The target is a site-specific, adenine-specific DNA methyltransferase from Runella, possibly just one domain of it.

Target sequence: MPKTTDVPHELREFNKVFETISYRHGWGDVYVDFVDYSVACFLNTGDLKVADFLKKKYGKDYGYFKELLGEWLKAQHKQLNRGKMWYDALGAFYEVIASSSKASHLGQFFTPPDVVDMLTMITADKAREGGRQRIADPCSGSGRMLVSFHAHFPGNYCFAADVDAICTKMTALNMMLHGCEGQAVCMNSLDPDDWRFGYNVNPWIREFGGLPHLARIEKEQCFQWRGFQQDKEKYAQRKAEAAAAQKEALTAVKPEPVMGKFGQLSFL

Starting nanobody, numbered sequentially rather than by an antibody scheme: QVQLQESGGGLVQAGGSLRLSCAASGSNVLPLDMGWYRQAPGKQREFVAISDLEATLYAGSVKGRFTISRDNAKNTVYLQMNSLEPEDTAVYYCNVRIDEDDYWGQGTQVTVSA

Modelled complex:
């Protein structure tokens, strides 16, 4: 269990609920299951399979996931109302848990927020005013880079990928709550055929009257996967064209045969 | 390039029914998020119905009267419009959304007479 003093002040009430449910359940599982619960709550269809699984697993303690959700959303709202341009409550809490849990699979640390903002400002000369560009992060972590970029340069579309399922889900939730529109996908960006799942983030925000939401997608709807397939096809076409041009050049240069002493032909 | 072809519009009396169809071409293997929007004279385009892979969403004014359905093998979406009212009179547009871009058909006129 993480120590209360290691938890950011704004997440202390969240942590109190987390400790309560974690008394009877493995706290690493509790965090992963909370993230899954939260995704299920914001999916446009809901997710009855996740709900039924968590009710069975946690029994009378299942109700604590609603309390965790409430405390998370309160912390997010409070920090943004205090004038922060963006806030990653999920990533901050994950890092506290990861530092306490060397035996679990929660072992990632994300770029510190001040460094994220510095990197965003360094890229400011390259940002286009007026938005409508597609911005990608092939290793999103908890989504801080895209969320920071969106906060400083709104009106663009954000496309996140990560190989780690919990990172992908935290990225989806963070992008959703910060008003990003785009996708978050669990995919190996070096081998996009290793594609596991993904979400459209806020695809119907105007039709839903401004309510944040997620929607599941298939691989063929994934912007980054389709881009990779197109690049593969272009590379294969350029390689085939280069080979055909080389073959044509070789056949066009016909060396005159030189007859050897014993009737053998040679080419220059 | 996605191309959309709408059909099924026309003139109908109040209380009647129409079925709109929209076929998408140029993306035969791509699962598409498809929908219907409409624009009445002097009004802004408003959503009517949306079908993603797993769910449907309806505007409140058409819920219970209109039904969106789809045939994924043909990349075709349908809008069954029942209990039509004169306020449903509009140009109905098919929509496909890919990577936050909206693609539109030319529209089909639906006119509901009193």
């Amino acid at each position: 269990m993480p120590k209360t003093t290691d938890v950011p002040h704004e997440l202390r009430e969240f942590n109190k609920v987390f400790e309560t449910i974690s008394y009877r359940h493995g706290w690493g599982d509790v965090y992963v299951d909370f993230v899954d619960y939260s995704v299920a709550c914001f999916l446009n269809t809901g997710d009855l399979k996740v709900a039924d699984f968590l009710k069975k697993k946690y029994g009378k303690d299942y109700g604590y996931f609603k309390e965790l959700l409430g405390e998370w959303l309160k912390a997010q709202h409070k920090q943004l109302n205090r004038g922060k341009m963006w806030y990653d409550a999920l990533g901050a809490f994950y890092e506290v848990i990861a530092s306490s849990s060397k035996a679990s699979h929660l072992g990632q640390f994300f770029t510190p927020p001040d460094v994220v903002d510095m990197l965003t400002m360094i890229t400011a000369d390259k940002a286009r005013e007026g938005g409508r560009q597609r911005i990608a992060d092939p290793c999103s972590g908890s989504g801080r880079m895209l969320v920071s970029f969106h906060a400083h340069f709104p009106g663009n579309y954000c496309f996140a990928a990560d190989v780690d399922a919990i990172c992908t889900k935290m990225t989806a939730l963070n992008m959703m709550l910060h008003g990003c529109e785009g996708q978050a996908v669990c995919m190996n960006s070096l081998d996009p055929d290793d594609w596991r799942f993904g979400y459209n983030v806020n695809p119907w925000i105007r039709e839903f009257g401004g309510l944040p939401h997620l929607a599941r997608i298939e691989k063929e709807q994934c912007f980054q996967w389709r881009g990779f397939q197109q690049d593969k096809e272009k590379y294969a076409q350029r390689k085939a064209e280069a080979a055909a041009a080389q073959k044509e050049a070789l056949t066009a240069v016909k060396p005159e045969p030189v007859m050897g002493k014993f009737g053998q032909l040679s080419f220059l | 390039q996605v191309q959309l072809q709408e059909s099924g519009g026309g003139l109908v009396q109040a209380g009647g029914s129409l079925r709109l169809s929209c076929a998408a071409s140029g993306s035969n293997v791509l699962p598409l998020d498809m929908g219907w929007y409409r624009q009445a004279p002097g009004k802004q385009r408003e959503f009517v119905a949306i079908s993603d892979l797993e769910a449907t969403l309806y505007a409140g004014s058409v819920k219970g009267r209109f039904t969106i359905s789809r045939d994924n093998a043909k990349n075709t979406v349908y809008l069954q419009m029942n209990s039509l009212e004169p306020e449903d009179t509009a140009v109905y547009y098919c929509n496909v959304r890919i990577d936050e871009d909206d693609y539109w058909g030319q529209g089909t006129q639906v006119t509901v007479s009193a």

All structures and outcomes here are computed, not measured by experiment.

Problem: With the starting nanobody as the reference, is Asp33→Tyr/Glu100→Trp an upgrade?

Solution: No, it is predicted to be more of a sidegrade. In the binder's CDR1, Asp33 rests on target Trp204 and hydrogen-bonds to Gln221; tyrosine keeps Trp204, adds Pro203 and bonds to Asn200 instead. In CDR3, Glu100 lies against target Tyr157, Glu181 and Gly182. Tryptophan removes the like-charge pairing with Glu181 and spreads onto Phe159, Gln183, Asn200 and Pro203, but loses a hydrogen bond to the Gly182 backbone. Gains and losses may cancel, and the reference stays.

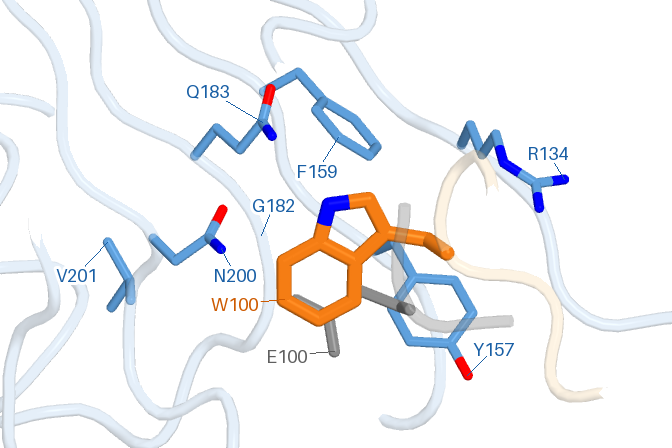
Glu100→Trp near target Tyr157, Phe159 and Gln183, with the old side chain gray, the new one orange and target residues blue. Each close-up shows one of several predicted models, with close polar atoms joined by dashes; the text goes by what most predictions agree on, which may be fewer bonds.

Problem: What does Arg97→Ala/Asp99→Asn/Asp101→Ser do to binding?

Solution: It greatly impairs predicted binding. In the reference, these CDR3 residues each form a salt bridge: Arg97 with target Glu207, Asp99 with Arg226 and Asp101 with Arg134. The candidate neutralizes them all and yields no reliable model of the complex. Lost charge pairing is a plausible cause, though no single mutation can be blamed.

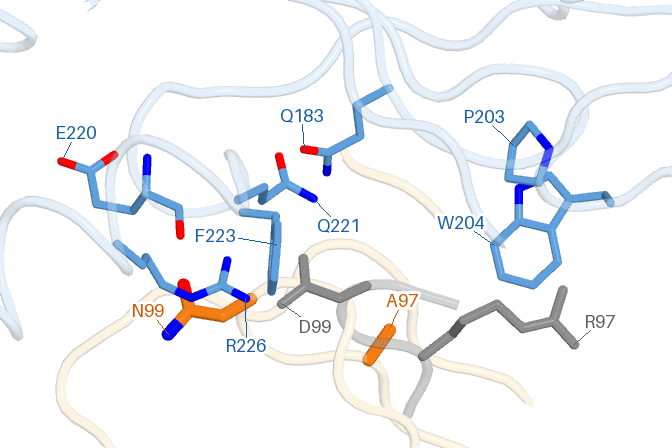
Asp99→Asn and Arg97→Ala laid onto the reference pose, near target Trp204, Phe223 and Arg226.

Problem: Does Asp33→Tyr/Arg97→Gly weaken or strengthen the association with the target?

Solution: It is predicted to weaken it sharply, leaving the binder's placement uncertain. Besides its salt bridge, binder Arg97 lies against target Trp204 and hydrogen-bonds to the Pro203 backbone. Glycine has no side chain for any of this and may loosen the loop. Since Tyr33 was tolerated earlier, albeit with a different partner, suspicion falls on Gly97.

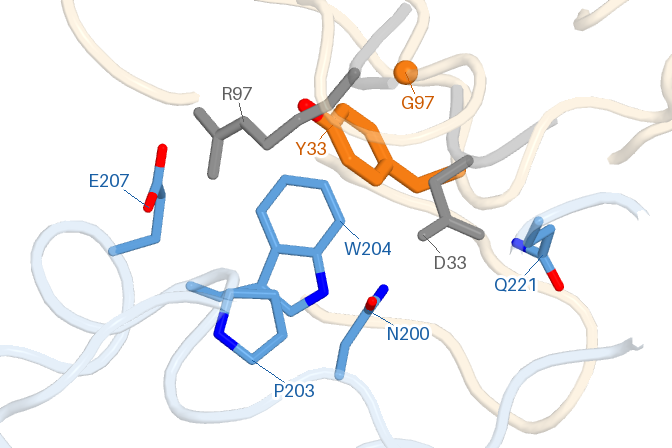
Asp33→Tyr and Arg97→Gly laid onto the reference pose, near target Trp204, Glu207 and Gln221.

Problem: Does the Pro31→Ile/Arg97→Asn/Ile98→Leu candidate bind more tightly than the reference?

Solution: No, far less tightly by prediction, and no dependable pose emerges. Binder Pro31 sits against target Glu218 and Gln221 and probably stiffens CDR1, while Ile98 only grazes Arg226. Asparagine at 97 can donate hydrogen bonds but lacks arginine's reach and charge. That loss, a more flexible CDR1, or both could be responsible.

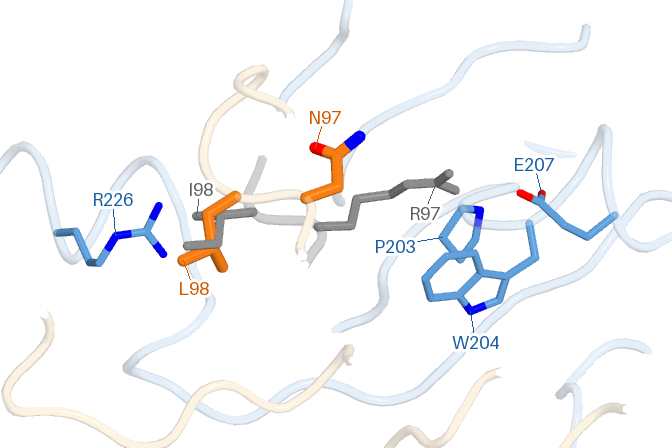
Arg97→Asn and Ile98→Leu laid onto the reference pose, near target Trp204, Glu207 and Arg226.

Problem: Would you call Ala55→Gly/Leu57→Tyr a gain or a loss for binding?

Solution: Seemingly a large loss, as the prediction finds no convincing complex. Both positions are in the binder's CDR2, where Ala55 brushes target Asn44 and Thr45, and Leu57 rests on Glu207 and Phe208. Glycine may make the loop too mobile, or tyrosine's hydroxyl may be hard to accommodate; this candidate cannot separate the two.

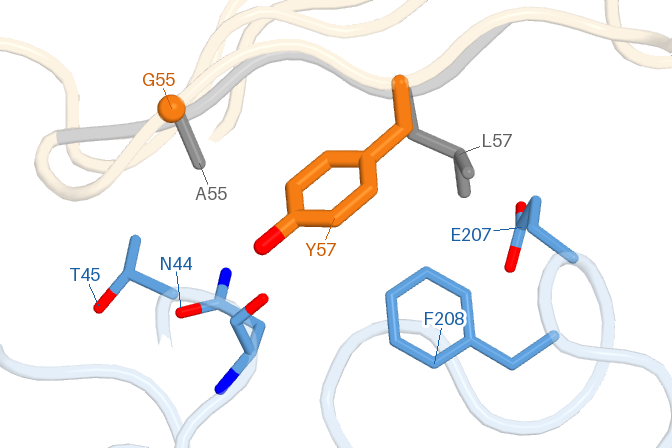
Leu57→Tyr and Ala55→Gly laid onto the reference pose, near target Asn44, Thr45, Glu207 and Phe208.

Problem: Does binding get worse or better with Leu57→Ile/Asp99→Glu?

Solution: Much worse, according to a prediction that cannot place the binder with confidence. Isoleucine branches nearer the backbone, which could spoil the fit of binder position 57 against target Phe208. Glutamate keeps the charge of binder Asp99 but extends it, perhaps upsetting the contacts with target Phe223 and Arg226. Chemically similar residues need not be interchangeable.

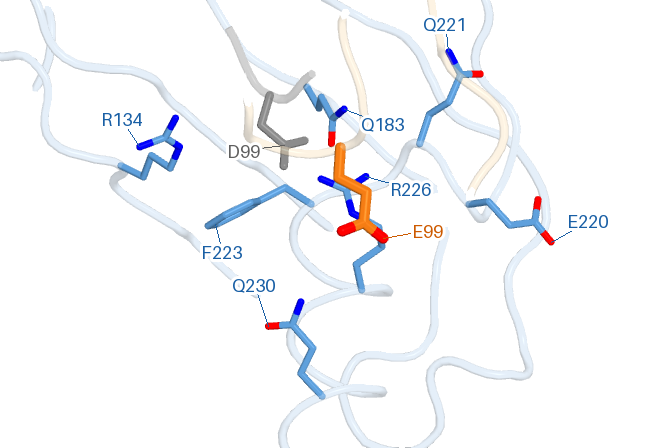
Asp99→Glu laid onto the reference pose, near target Arg134, Phe223 and Arg226.

Problem: Is Leu57→Arg/Arg97→Trp an upgrade?

Solution: No, it is a steep predicted downgrade, without a trustworthy pose. Arginine at binder position 57 might in principle pair with target Glu207, but it replaces a hydrophobic partner of Phe208. At binder position 97, a rigid ring replaces the flexible cation that reached Glu207. Moving the positive charge in this way apparently does not compensate.

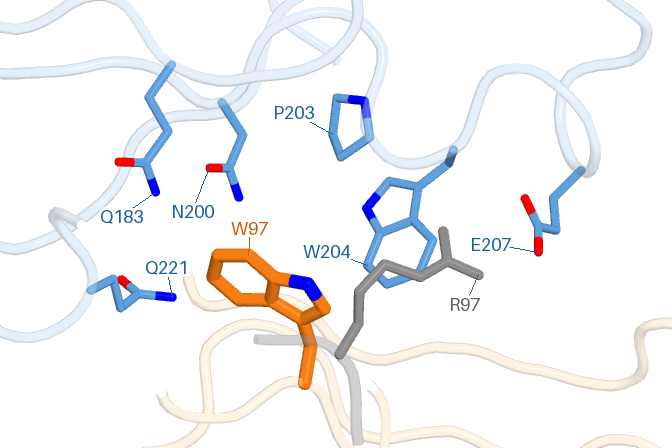
Arg97→Trp laid onto the reference pose, near target Pro203, Trp204 and Glu207.

Problem: How does Ala55→Arg/Arg97→Glu affect binding?

Solution: It severely impairs modelled binding, and the complex is left unresolved. Reversing the charge at binder position 97 would set an acid near target Glu207, turning attraction into repulsion despite the nearby Arg206. Arginine at binder position 55 could also crowd target Asn44 and Thr45.

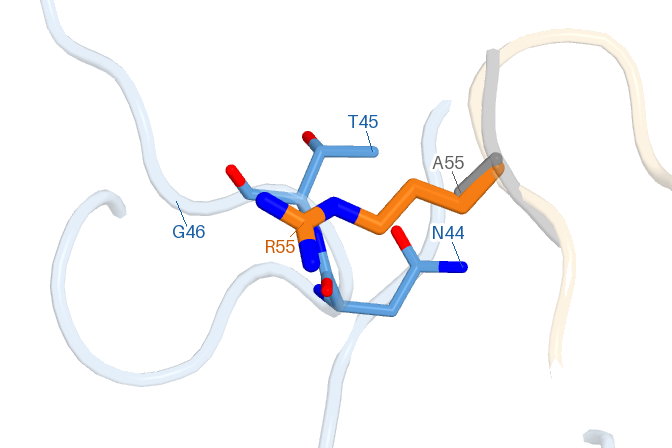
Ala55→Arg laid onto the reference pose, near target Asn44, Thr45 and Gly46.

Problem: Does Leu30→Ile/Glu100→Asp strengthen or weaken the association?

Solution: It is computed to weaken it greatly, with no settled pose. Binder Leu30 has only glancing contact with target Glu220 and Gln221. Aspartate at binder position 100 keeps the charge that sat near target Glu181, while offering less surface to Tyr157. The contacts do not fully explain so large a drop.

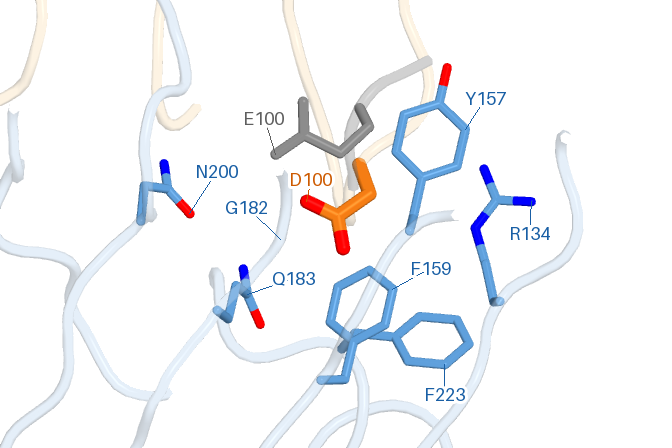
Glu100→Asp laid onto the reference pose, near target Tyr157, Phe159 and Gly182.

Problem: Does Ile50→Pro/Leu57→Ile give tighter binding than the reference?

Solution: No, predicted binding is much looser, and no pose can be trusted. Binder Ile50 lies against target Trp204 and Glu207. Proline offers less side chain and lacks a backbone hydrogen-bond donor, so it may distort the strand entering CDR2. Ile57 has now appeared in two poor candidates, though never alone.

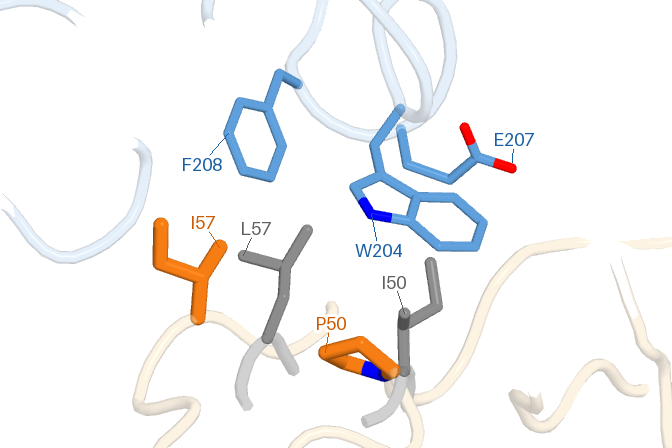
Leu57→Ile and Ile50→Pro laid onto the reference pose, near target Trp204, Glu207 and Phe208.

Problem: In your view, is Leu30→Arg/Arg97→Lys/Glu100→Pro a gain or a loss?

Solution: It is a predicted gain, and this candidate becomes the reference. Binder Pro100 settles against target Arg134, Tyr157 and Phe223, removing the acid beside Glu181 and perhaps stiffening CDR3. Binder Lys97 retains the hydrogen bond to the target's Pro203 backbone, though not the Trp204 contact, the Glu207 salt bridge or the close approach to positive Arg206. Binder Arg30 merely skims target Gln221.

The neighbouring binder Asp99 gives up its contacts with target Arg134 and Phe223, and exchanges its Arg226 salt bridge for a backbone hydrogen bond. Those original salt bridges at 97 and 99 are therefore dispensable here. Relief of repulsion may contribute, but the credit belongs to the mutations as a set.

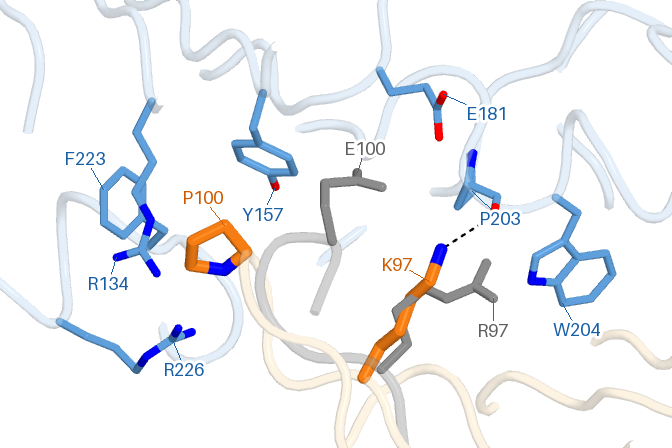
Glu100→Pro and Arg97→Lys near target Arg134, Tyr157, Pro203 and Phe223.

Problem: Can you tell whether binding gets worse or better with Leu57→Phe/Asp102→Arg?

Solution: Better, by prediction, so both mutations join the reference. Binder Leu57 touched target Trp204, Glu207 and Phe208; phenylalanine keeps Phe208, a natural partner for a ring, and trades the others for Asn44. In CDR3, Asp102 had no lasting target contact, whereas Arg102 forms a salt bridge with target Glu207, despite coming close to Arg206.

Elsewhere, binder Tyr37 now leans on target Glu207, binder Glu54 hydrogen-bonds to Thr45, and binder Lys97 rests on Pro203 instead of bonding to it. Either mutation could drive the gain. Phe57 also suggests that ring size alone did not sink the Tyr57 candidate.

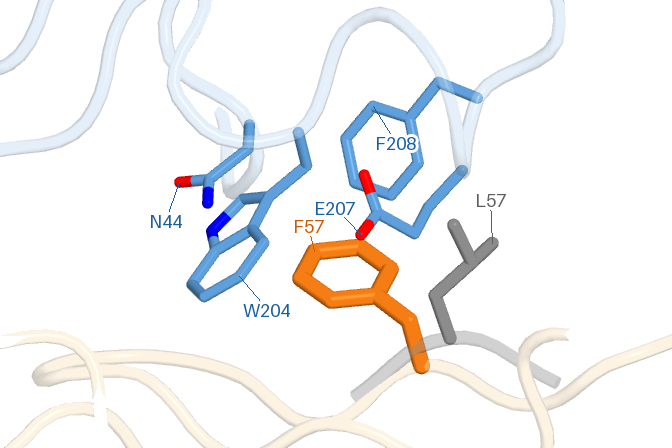
Leu57→Phe near target Asn44, Trp204, Glu207 and Phe208.

Problem: Is Ile50→Met/Ile98→Tyr/Pro100→Thr an upgrade?

Solution: No, it is a large downgrade in the model. Binder Met50 still meets target Trp204, but Tyr98 loses the faint touch on Arg226. Binder Thr100 keeps target Tyr157, hydrogen-bonds to Arg134 and swaps Phe223 for Phe159, while binder Lys97 gains a salt bridge with Glu181.

Farther away, binder Pro31 leaves target Glu218, Tyr37 stops leaning on Glu207, and Asp52 loses its hydrogen bond to Trp204. A reshaped CDR3 may shift the whole nanobody, costing more than the new polar contacts return.

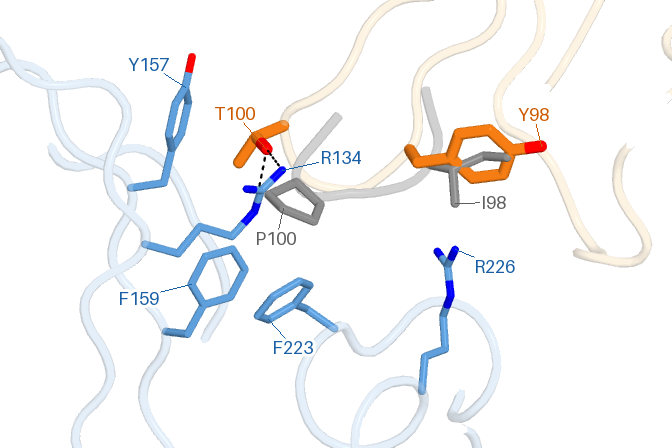
Pro100→Thr and Ile98→Tyr near target Arg134, Tyr157, Phe223 and Arg226.

Problem: What does Ile50→Leu/Glu54→Asp do to binding?

Solution: It leaves predicted binding essentially unchanged, and the reference stays. Binder Leu50 keeps target Trp204 and adds Glu207. The shorter Asp54 preserves the salt bridge with target Arg216, but no longer lies along that residue or hydrogen-bonds to Thr45. Keeping the hydrophobic contact and the charge pair appears sufficient.

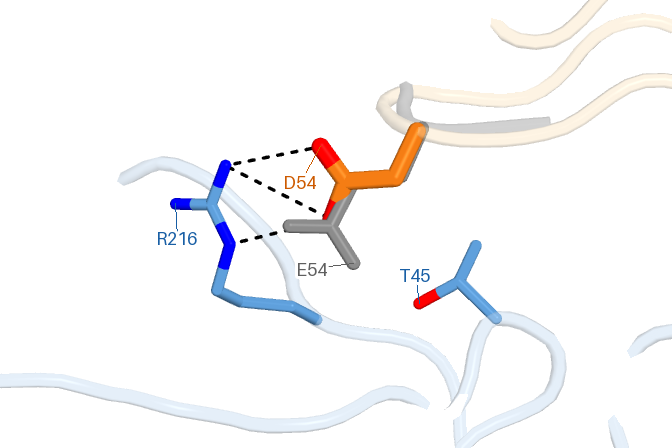
Glu54→Asp near target Thr45 and Arg216.

Problem: Does Asp52→Tyr/Asp99→His weaken or strengthen the association?

Solution: It is predicted to do neither, so it is not carried forward. Binder Asp52 hydrogen-bonds to target Asn44 and Trp204; tyrosine instead lies on Trp204 and Ala215 and bonds to the Arg216 backbone. Binder His99 loses aspartate's hydrogen bond to target Tyr157, but rests on Tyr157, Phe159 and Gly182 and keeps the backbone bond to Arg226.

CDR1 rearranges too: binder Arg30 gains a salt bridge with target Glu218, while Pro31 loses its contacts and Asp33 its bond to Gln221. The exchanges seem to balance.

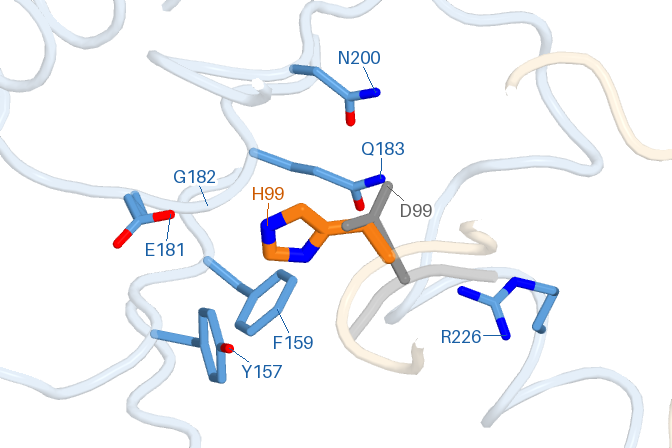
Asp99→His near target Tyr157, Phe159, Gly182 and Arg226.

Problem: Does the Val29→Ile/Arg30→Leu/Phe57→Asp candidate bind more tightly than the reference?

Solution: No, it is expected to bind far less tightly, and it has no credible pose. Binder Val29 rests on target Arg226, and isoleucine enlarges it only modestly. Binder Arg30 hardly reaches target Glu220, and leucine restores the starting residue. Asp57 is the likeliest culprit, since it removes the ring against target Phe208 and brings an acid near Glu207, but it is not tested alone.

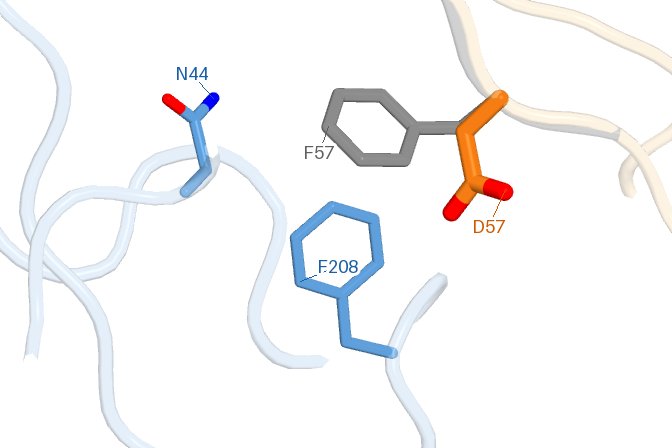
Phe57→Asp laid onto the reference pose, near target Asn44 and Phe208.

The best design is therefore Leu30→Arg/Leu57→Phe/Arg97→Lys/Glu100→Pro/Asp102→Arg, predicted to bind far better than the starting nanobody, with a confidently modelled interface.

Final sequence: QVQLQESGGGLVQAGGSLRLSCAASGSNVRPLDMGWYRQAPGKQREFVAISDLEATFYAGSVKGRFTISRDNAKNTVYLQMNSLEPEDTAVYYCNVKIDPDRYWGQGTQVTVSA

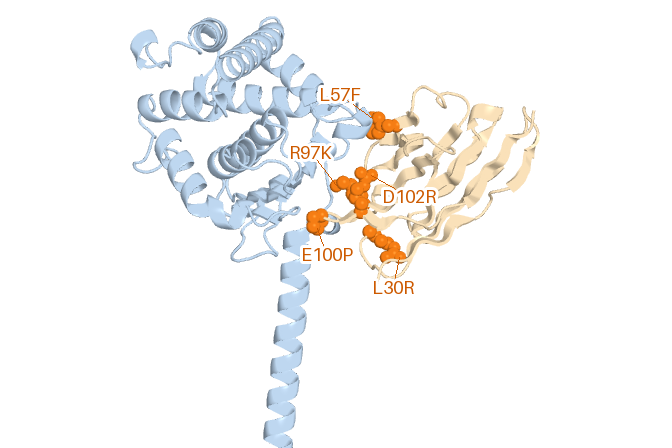
The final complex, with the target pale blue, the binder pale orange and side chains that differ from the start shown as orange spheres.

What does this target want from a binder? The predictions favor covering target Trp204 with binder positions 33, 50, 52 and 97, using isoleucine or leucine at 50 and a long, positive side chain at 97. They favor leucine or phenylalanine at 57 against target Phe208, and proline at 100 against Arg134, Tyr157 and Phe223. Binder Pro31 and Leu53 supply further packing around target Glu218.

The favored charge pairs are an acid at binder position 54 for target Arg216, Asp101 for Arg134, and Arg102 for Glu207, which framework Tyr37 and Phe47 also contact. Positions 33, 52 and 99 can accept rings in some combinations, without net benefit.

The predictions disfavor short, aromatic or acidic residues at 97, charged or β-branched residues at 57, proline at 50, and aspartate or threonine at 100. Each was tried alongside other mutations, so these cautions are inferences about combinations rather than established single-residue effects.